Side-chain replacements in a minibinder against a YhcG N-terminal domain-containing protein

The bacterial target had this sequence: MAKRTTPAENTVYNNIRTVLVTARQKVYSAVNSAMVEAYWEIGRQIMEAQENQRAEYGTGLIKYLSERLTKEFGKGFTVTNLKYMRQFYSVFPIGHTLCDQLSWSHYRLLIRIENEPRREFYLKECVECNWSVRQLERQITSFFYERLLATRQEGKESVKHQKSSHRKEADGRK

The starting binder, 65 residues long, was: DALERLKILMKALIKILNPEEAETLNKMYEQFQKKIEGLSPKQQAPKIFQFMMKLQEFLDELKDN

Computed backbone of the complex, before any changes:
């Protein structure tokens, strides 16, 4: 008599499927976390060194680090990238939770957004929609957040007016 | 250590990717392993870092395909 599934059996199947899908994302997240945490820590080291005034001649410290790190580690440690790492720490200081679904390239786009509500929107949307870096950049440059806010404002205005909605529906079905 | 954690991640990734993606990743990893062969842990660190950067880019590009 096991020819039909019960709702309980479908629930177990769906739960197991979710476990498997989550396991794949966890592996991807481990890769992202290792790099993002490294860049965050580099930014912290630069920021704290400059705030302690002993190396506060900013372009001097970052230029020195860029030359040494490029020689040892290769591409990726330009003055510009080190400034982005410092900015990354500034935007997400100690006590902030970094999302392990995002790469450094994602964060580099997000930290350039000065408006915090806008930045948080794109961060959250990027995670929920699993956007690539290219997709995230496209959504930012096409002002997706601003378009969504405009739609929500239109929805709120519609709700305000819906109480006057006595409208006889046309009986066109037959 | 960092290298051991990377080995664990690579084994997991190869199992969850489709065969074409897994083969590409395996080739990248084999080339990386040759580059670090015989190096001390200090000499390995910059190579591991560079490989992780490439791995992030590879995984992100898969989202576009």

Binder helices 1 and 3 lay against a largely nonpolar target surface formed by Val27, Tyr28, Val31, Met35, Tyr39, Phe73 and Phe77. The end of helix 3 reached a more polar target patch around Asn130 and Ser132. All structures were computed, and all outcomes reflect a structure prediction model's rating of the interface, not measurement. Each mutant was made from and compared with the best design so far, called the template.

1. I16T/L62V was superior by the score. In helix 1, Ile16 had packed on target Arg24 and Val27, whereas the smaller Thr16 met Ala23 and Arg24. Binder residue 62 remained peripheral. The binder's Asp60 gained a hydrogen bond to target Ser103 but lost one to the Val133 backbone. These exchanges did not clearly explain the gain. Both replacements entered the template.

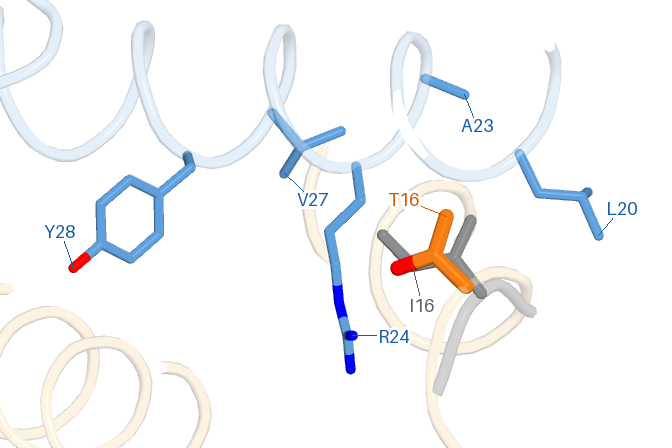
I16T near target Ala23, Arg24 and Val27, with the old side chain gray, the new one orange and target residues blue. The close-ups each come from a single predicted structure, whose polar contacts are dashed; the text goes by what most predictions agree on, which may be fewer bonds.

2. L59V/K63Y was a poorer predicted binder and could not be placed reliably on the target. In helix 3, Leu59 had covered target Tyr28 and Val31, while Lys63 had hydrogen-bonded to Asn130 and the Trp131 backbone. Valine may have been too short, or tyrosine too rigid to reproduce those bonds.

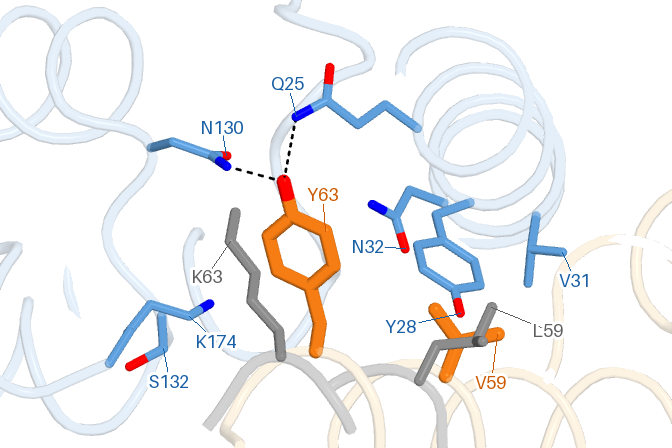
L59V and K63Y with target Tyr28, Val31, Asn130 and Ser132.

3. With L13R/F49Y/V62S/K63S, predicted affinity fell sharply, and the binding mode became uncertain. Phe49 had nestled among target Met35, Ala38, Tyr39, Phe73 and Phe77, where an added hydroxyl might fit poorly. Placing a charge where Leu13 had met target Val27, or shortening Lys63, could also have been responsible.

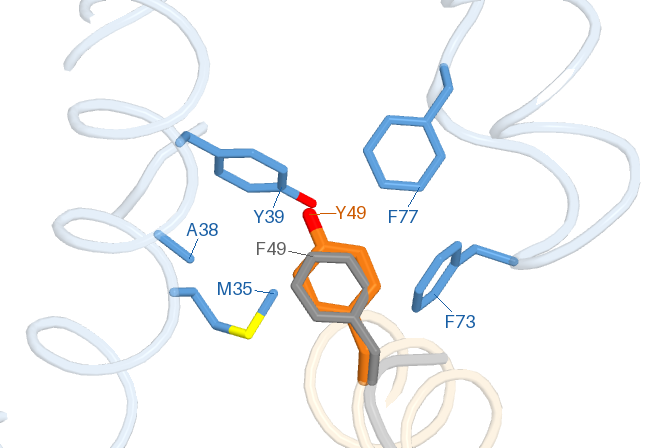
F49Y, laid onto the template's pose, among target Met35, Ala38, Tyr39, Phe73 and Phe77.

4. P46F/M53L/L55E/L59I was strongly disfavored by the calculation, which found no dependable arrangement. All four original residues had packed on the target, Pro46 against Glu72 and Phe73. One suspect was Glu55, since a carboxylate is costly to bury against target Val31, where leucine had rested.

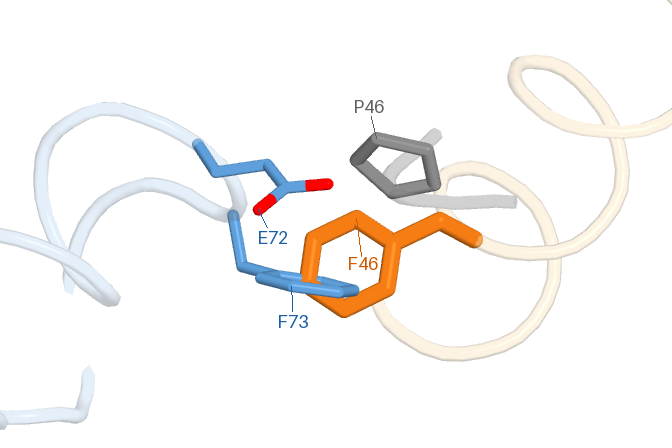
P46F, laid onto the template's pose, beside target Glu72 and Phe73.

5. K7R/L9R/K63R performed about as well as the template in silico and was not retained. Binder residue 7 had no lasting contact, and Arg9 only brushed target Val27, on which leucine had packed. Arg63 added hydrogen bonds to target Tyr28 and the Gln101 and Asn130 backbones, without net benefit to the mutant.

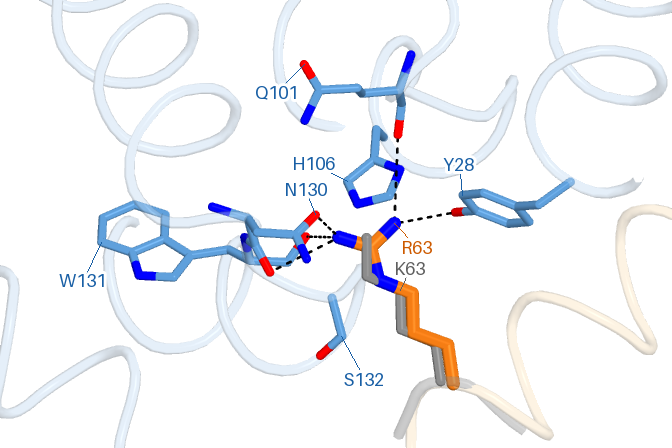
K63R with target Tyr28, Gln101, Asn130 and Trp131.

6. L13Q/F49M/M52V/D60E was far inferior by the score, and its placement was unreliable. The replacements removed the ring of Phe49 and shortened Met52, which had covered target Val31 and Met35. They also made position 13 polar and lengthened Asp60, a hydrogen-bond partner of target Tyr28 and Ser103. Any of these could have weakened the fit.

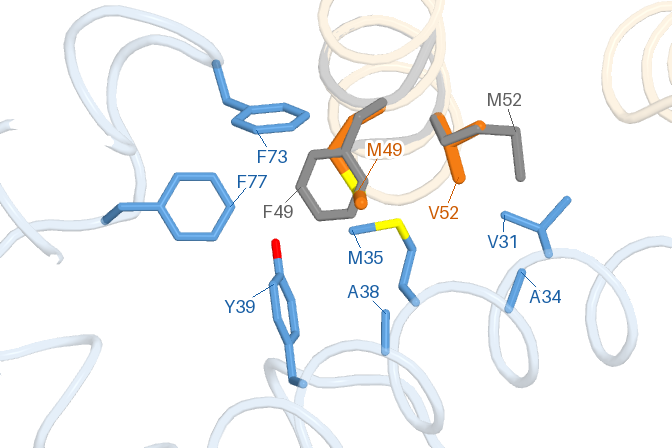
F49M and M52V near target Val31, Met35, Tyr39 and Phe73.

7. L9R/A45Q/M53Q raised predicted affinity greatly and became the template. Gln53 preserved methionine's packing on target Met35, while its amide added hydrogen bonds to Tyr39 and the Lys75 backbone. Arg9 again only skimmed the target, and Gln45 made no lasting contact. Gln53 was therefore the likeliest contributor, although it was not tested alone.

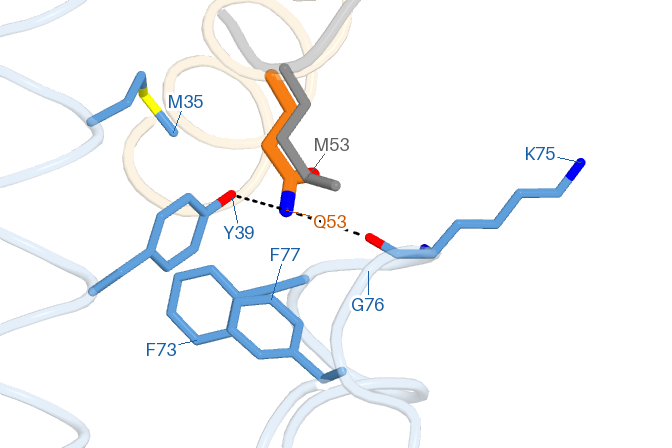
M53Q with target Met35, Tyr39 and Lys75.

8. T24R/Q56S left predicted affinity essentially unchanged and was not kept. Binder residue 24, in helix 2, stayed clear of the target. Ser56 lost glutamine's hydrogen bond to target Asn32 and most of its packing on Val31, Met35 and Ser103, while the binder's Asp60 gained a bond to Ser105. The contacts of Gln56 thus appeared dispensable.

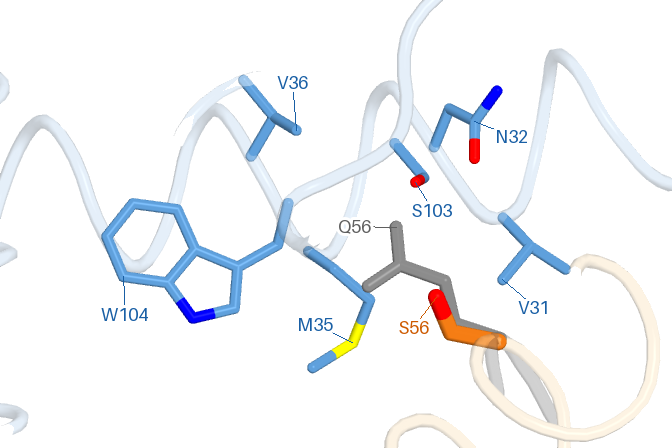
Q56S near target Val31, Asn32, Met35 and Ser103.

9. R9K/L17P/L55E/D64G badly underperformed in silico, with no trustworthy model of the complex. Glutamate again replaced the leucine facing target Val31, and glycine removed the Asp64 side chain that had engaged target Ser132 and Arg134. Proline just after helix 1 may also have strained the binder's backbone.

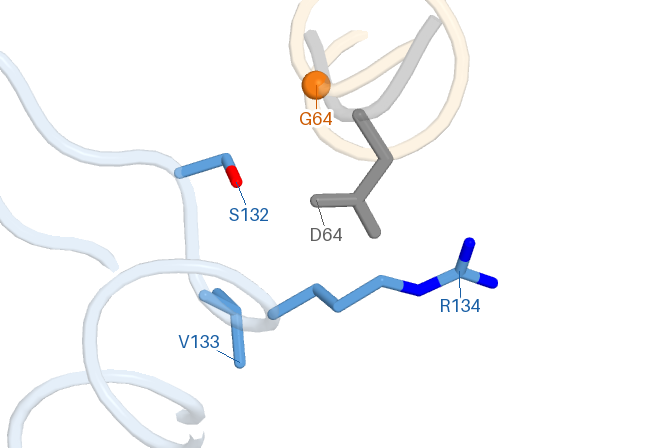
D64G, laid onto the template's pose, beside target Ser132, Val133 and Arg134.

10. L17I/L55N/L59F was a much poorer predicted binder, and its orientation was unresolved. Leu17 had been marginal, but Leu55 and Leu59 had both packed on target Val31. Polar asparagine may have suited that surface poorly, and phenylalanine may have crowded target Tyr28.

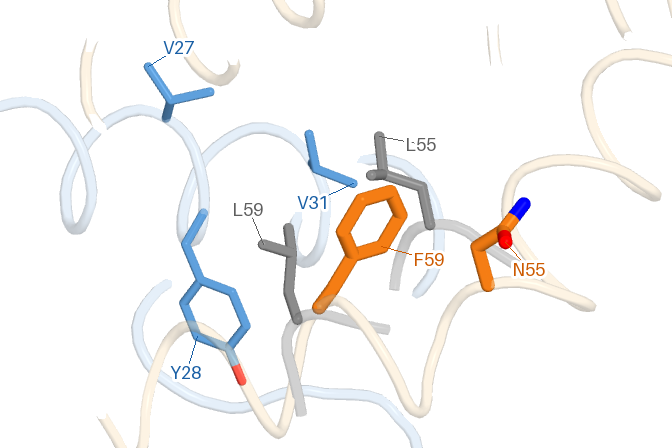
L55N and L59F with target Val27, Tyr28 and Val31.

11. A12T/Q56S/L59I/K63R was favored by the calculation, and all four replacements were carried forward. Thr12 reached target Ala23 and Val27, where alanine had made no steady contact. Ile59 maintained packing on Tyr28 and Val31, and Arg63 added bonds to the Asn130 and Trp131 backbones. Because Q56S and K63R had appeared in neutral mutants, Thr12 or Ile59 may have mattered more.

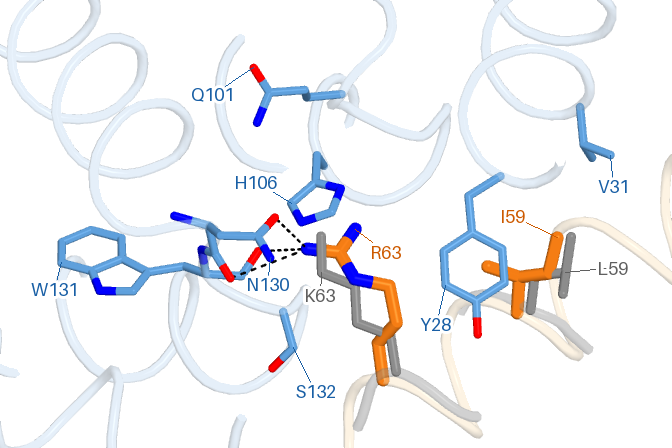
L59I and K63R with target Tyr28, Val31, Asn130 and Trp131.

12. P46F/N65Y lowered predicted affinity. At the start of helix 3, Phe46 packed on target Phe73, Gly74 and Phe77, while the binder's Phe49 lost contact with both target phenylalanines. The new ring may have displaced a better-seated one. The binder's terminal residue only grazed the target, before and after.

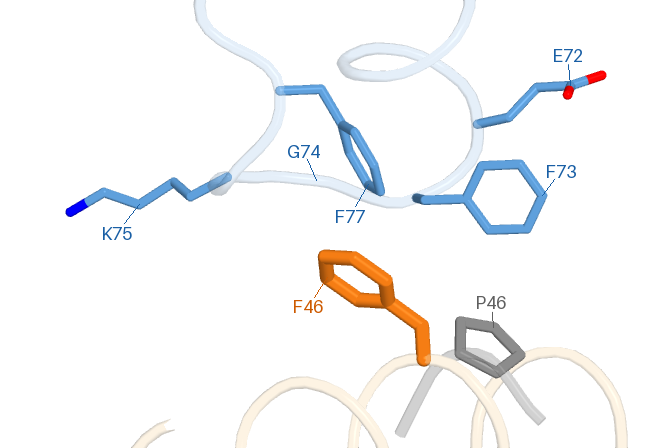
P46F with target Glu72, Phe73, Gly74 and Phe77.

13. R9L/L17R/L55F/I59V was markedly inferior by the score. Binder contacts at 9 and 17 changed little. Phe55 spread across target Val27, Tyr28 and Val31, but Val59 no longer reached Val31, and Phe49 lost target Ala38. The bulkier ring and shorter valine may have unsettled the seating of helix 3.

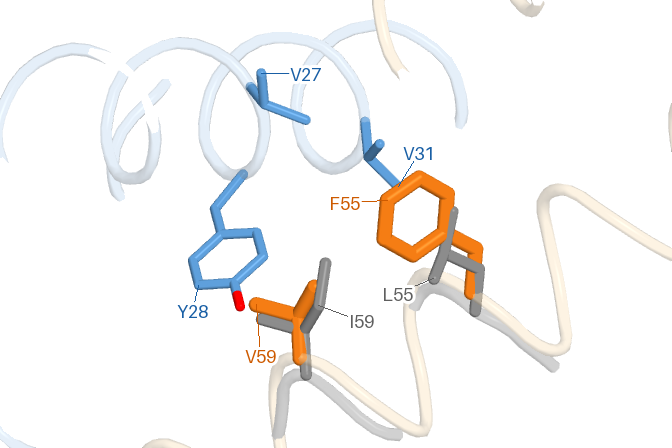
L55F and I59V with target Val27, Tyr28 and Val31.

14. Predicted affinity dropped steeply with R9V/Q53L. Val9 packed on target Val27, as arginine had in this template. Leu53 still met target Met35 but could not hydrogen-bond to Tyr39, and Phe49 again lost Ala38. This supported a role for the Gln53 amide, although the loss of Arg9 might also have counted.

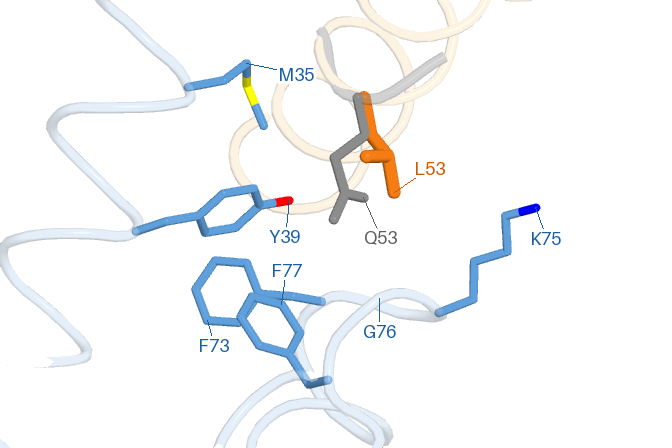
Q53L with target Met35, Tyr39 and Lys75.

15. P46K/R63Y was heavily disfavored by the calculation. Lys46 retained proline's packing partners and formed a salt bridge with target Glu72. Tyr63 packed on target Tyr28 and Ser132 but lost arginine's hydrogen bonds to Asn130 and Trp131. Those bonds, or the proline itself, may have been worth more than an ion pair.

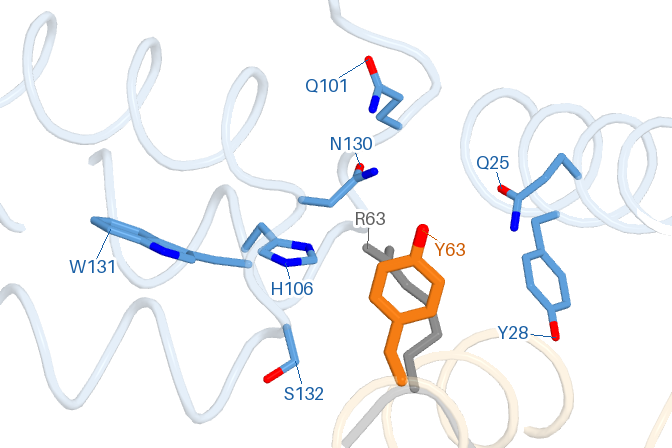
R63Y with target Tyr28, Asn130, Trp131 and Ser132.

16. P46F/Q50F/D64Y was a far poorer predicted binder. Phe50 lost glutamine's bond to the target Phe73 backbone, and with Phe46 present, Phe49 again left Phe73. Tyr64 packed on target Asn130, Trp131 and Ser132 but forfeited aspartate's bonds to Ser132 and the Val133 and Arg134 backbones. Aromatic bulk apparently could not substitute for these polar contacts.

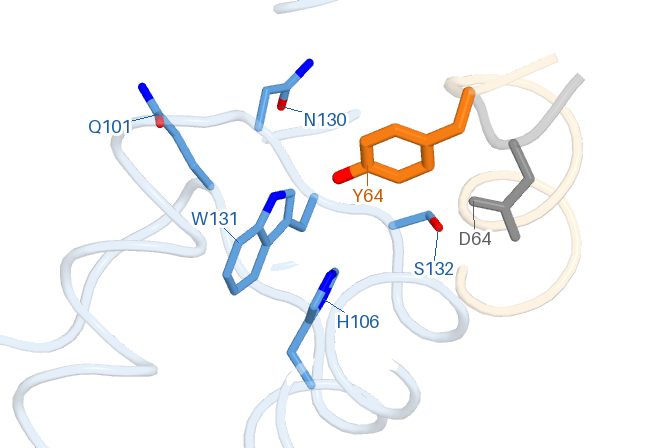
D64Y near target Asn130, Trp131 and Ser132, with the old binder laid onto the new pose.

Mutant 11 was the best design, with a confidently modelled interface, and it far outperformed the starting binder in silico. Its sequence was: DALERLKIRMKTLIKTLNPEEAETLNKMYEQFQKKIEGLSPKQQQPKIFQFMQKLSEFIDEVRDN

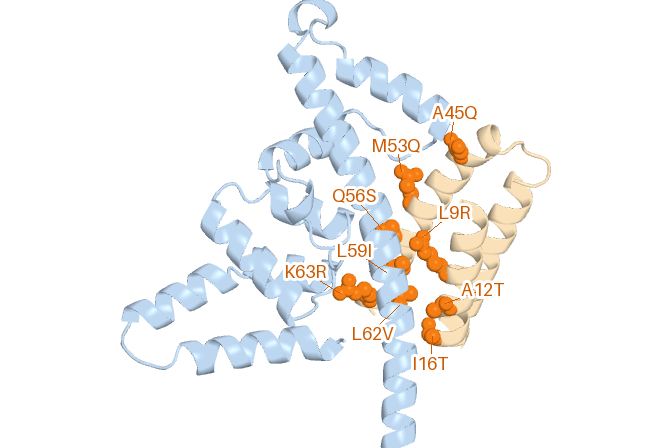
The final complex, with the target pale blue, the binder pale orange and side chains that differ from the start as orange spheres.

The predictions favored a binder with a nonpolar center and hydrogen bonds at both ends of helix 3. Phe49 filled the target's Met35, Ala38, Tyr39, Phe73 and Phe77 pocket, with compact Pro46 beside it. Met52, Leu55 and either leucine or isoleucine at 59 covered target Val31, while Thr12, Leu13 and Thr16 lined Ala23, Arg24 and Val27. The preferred polar groups were Gln50 for the target Phe73 backbone, Gln53 for Tyr39, Asp60 for Ser103 and Ser105, arginine or lysine at 63 for Asn130, and Asp64 for Ser132 through Arg134. Position 56 tolerated a small residue.

The calculations disfavored mutants with polar residues at 13 or 55, valine at 59, leucine at 53, any tested substitute for Phe49, or new aromatic rings at 46, 50, 55, 59, 63 or 64. Because replacements always came in groups, each of these preferences remained an inference.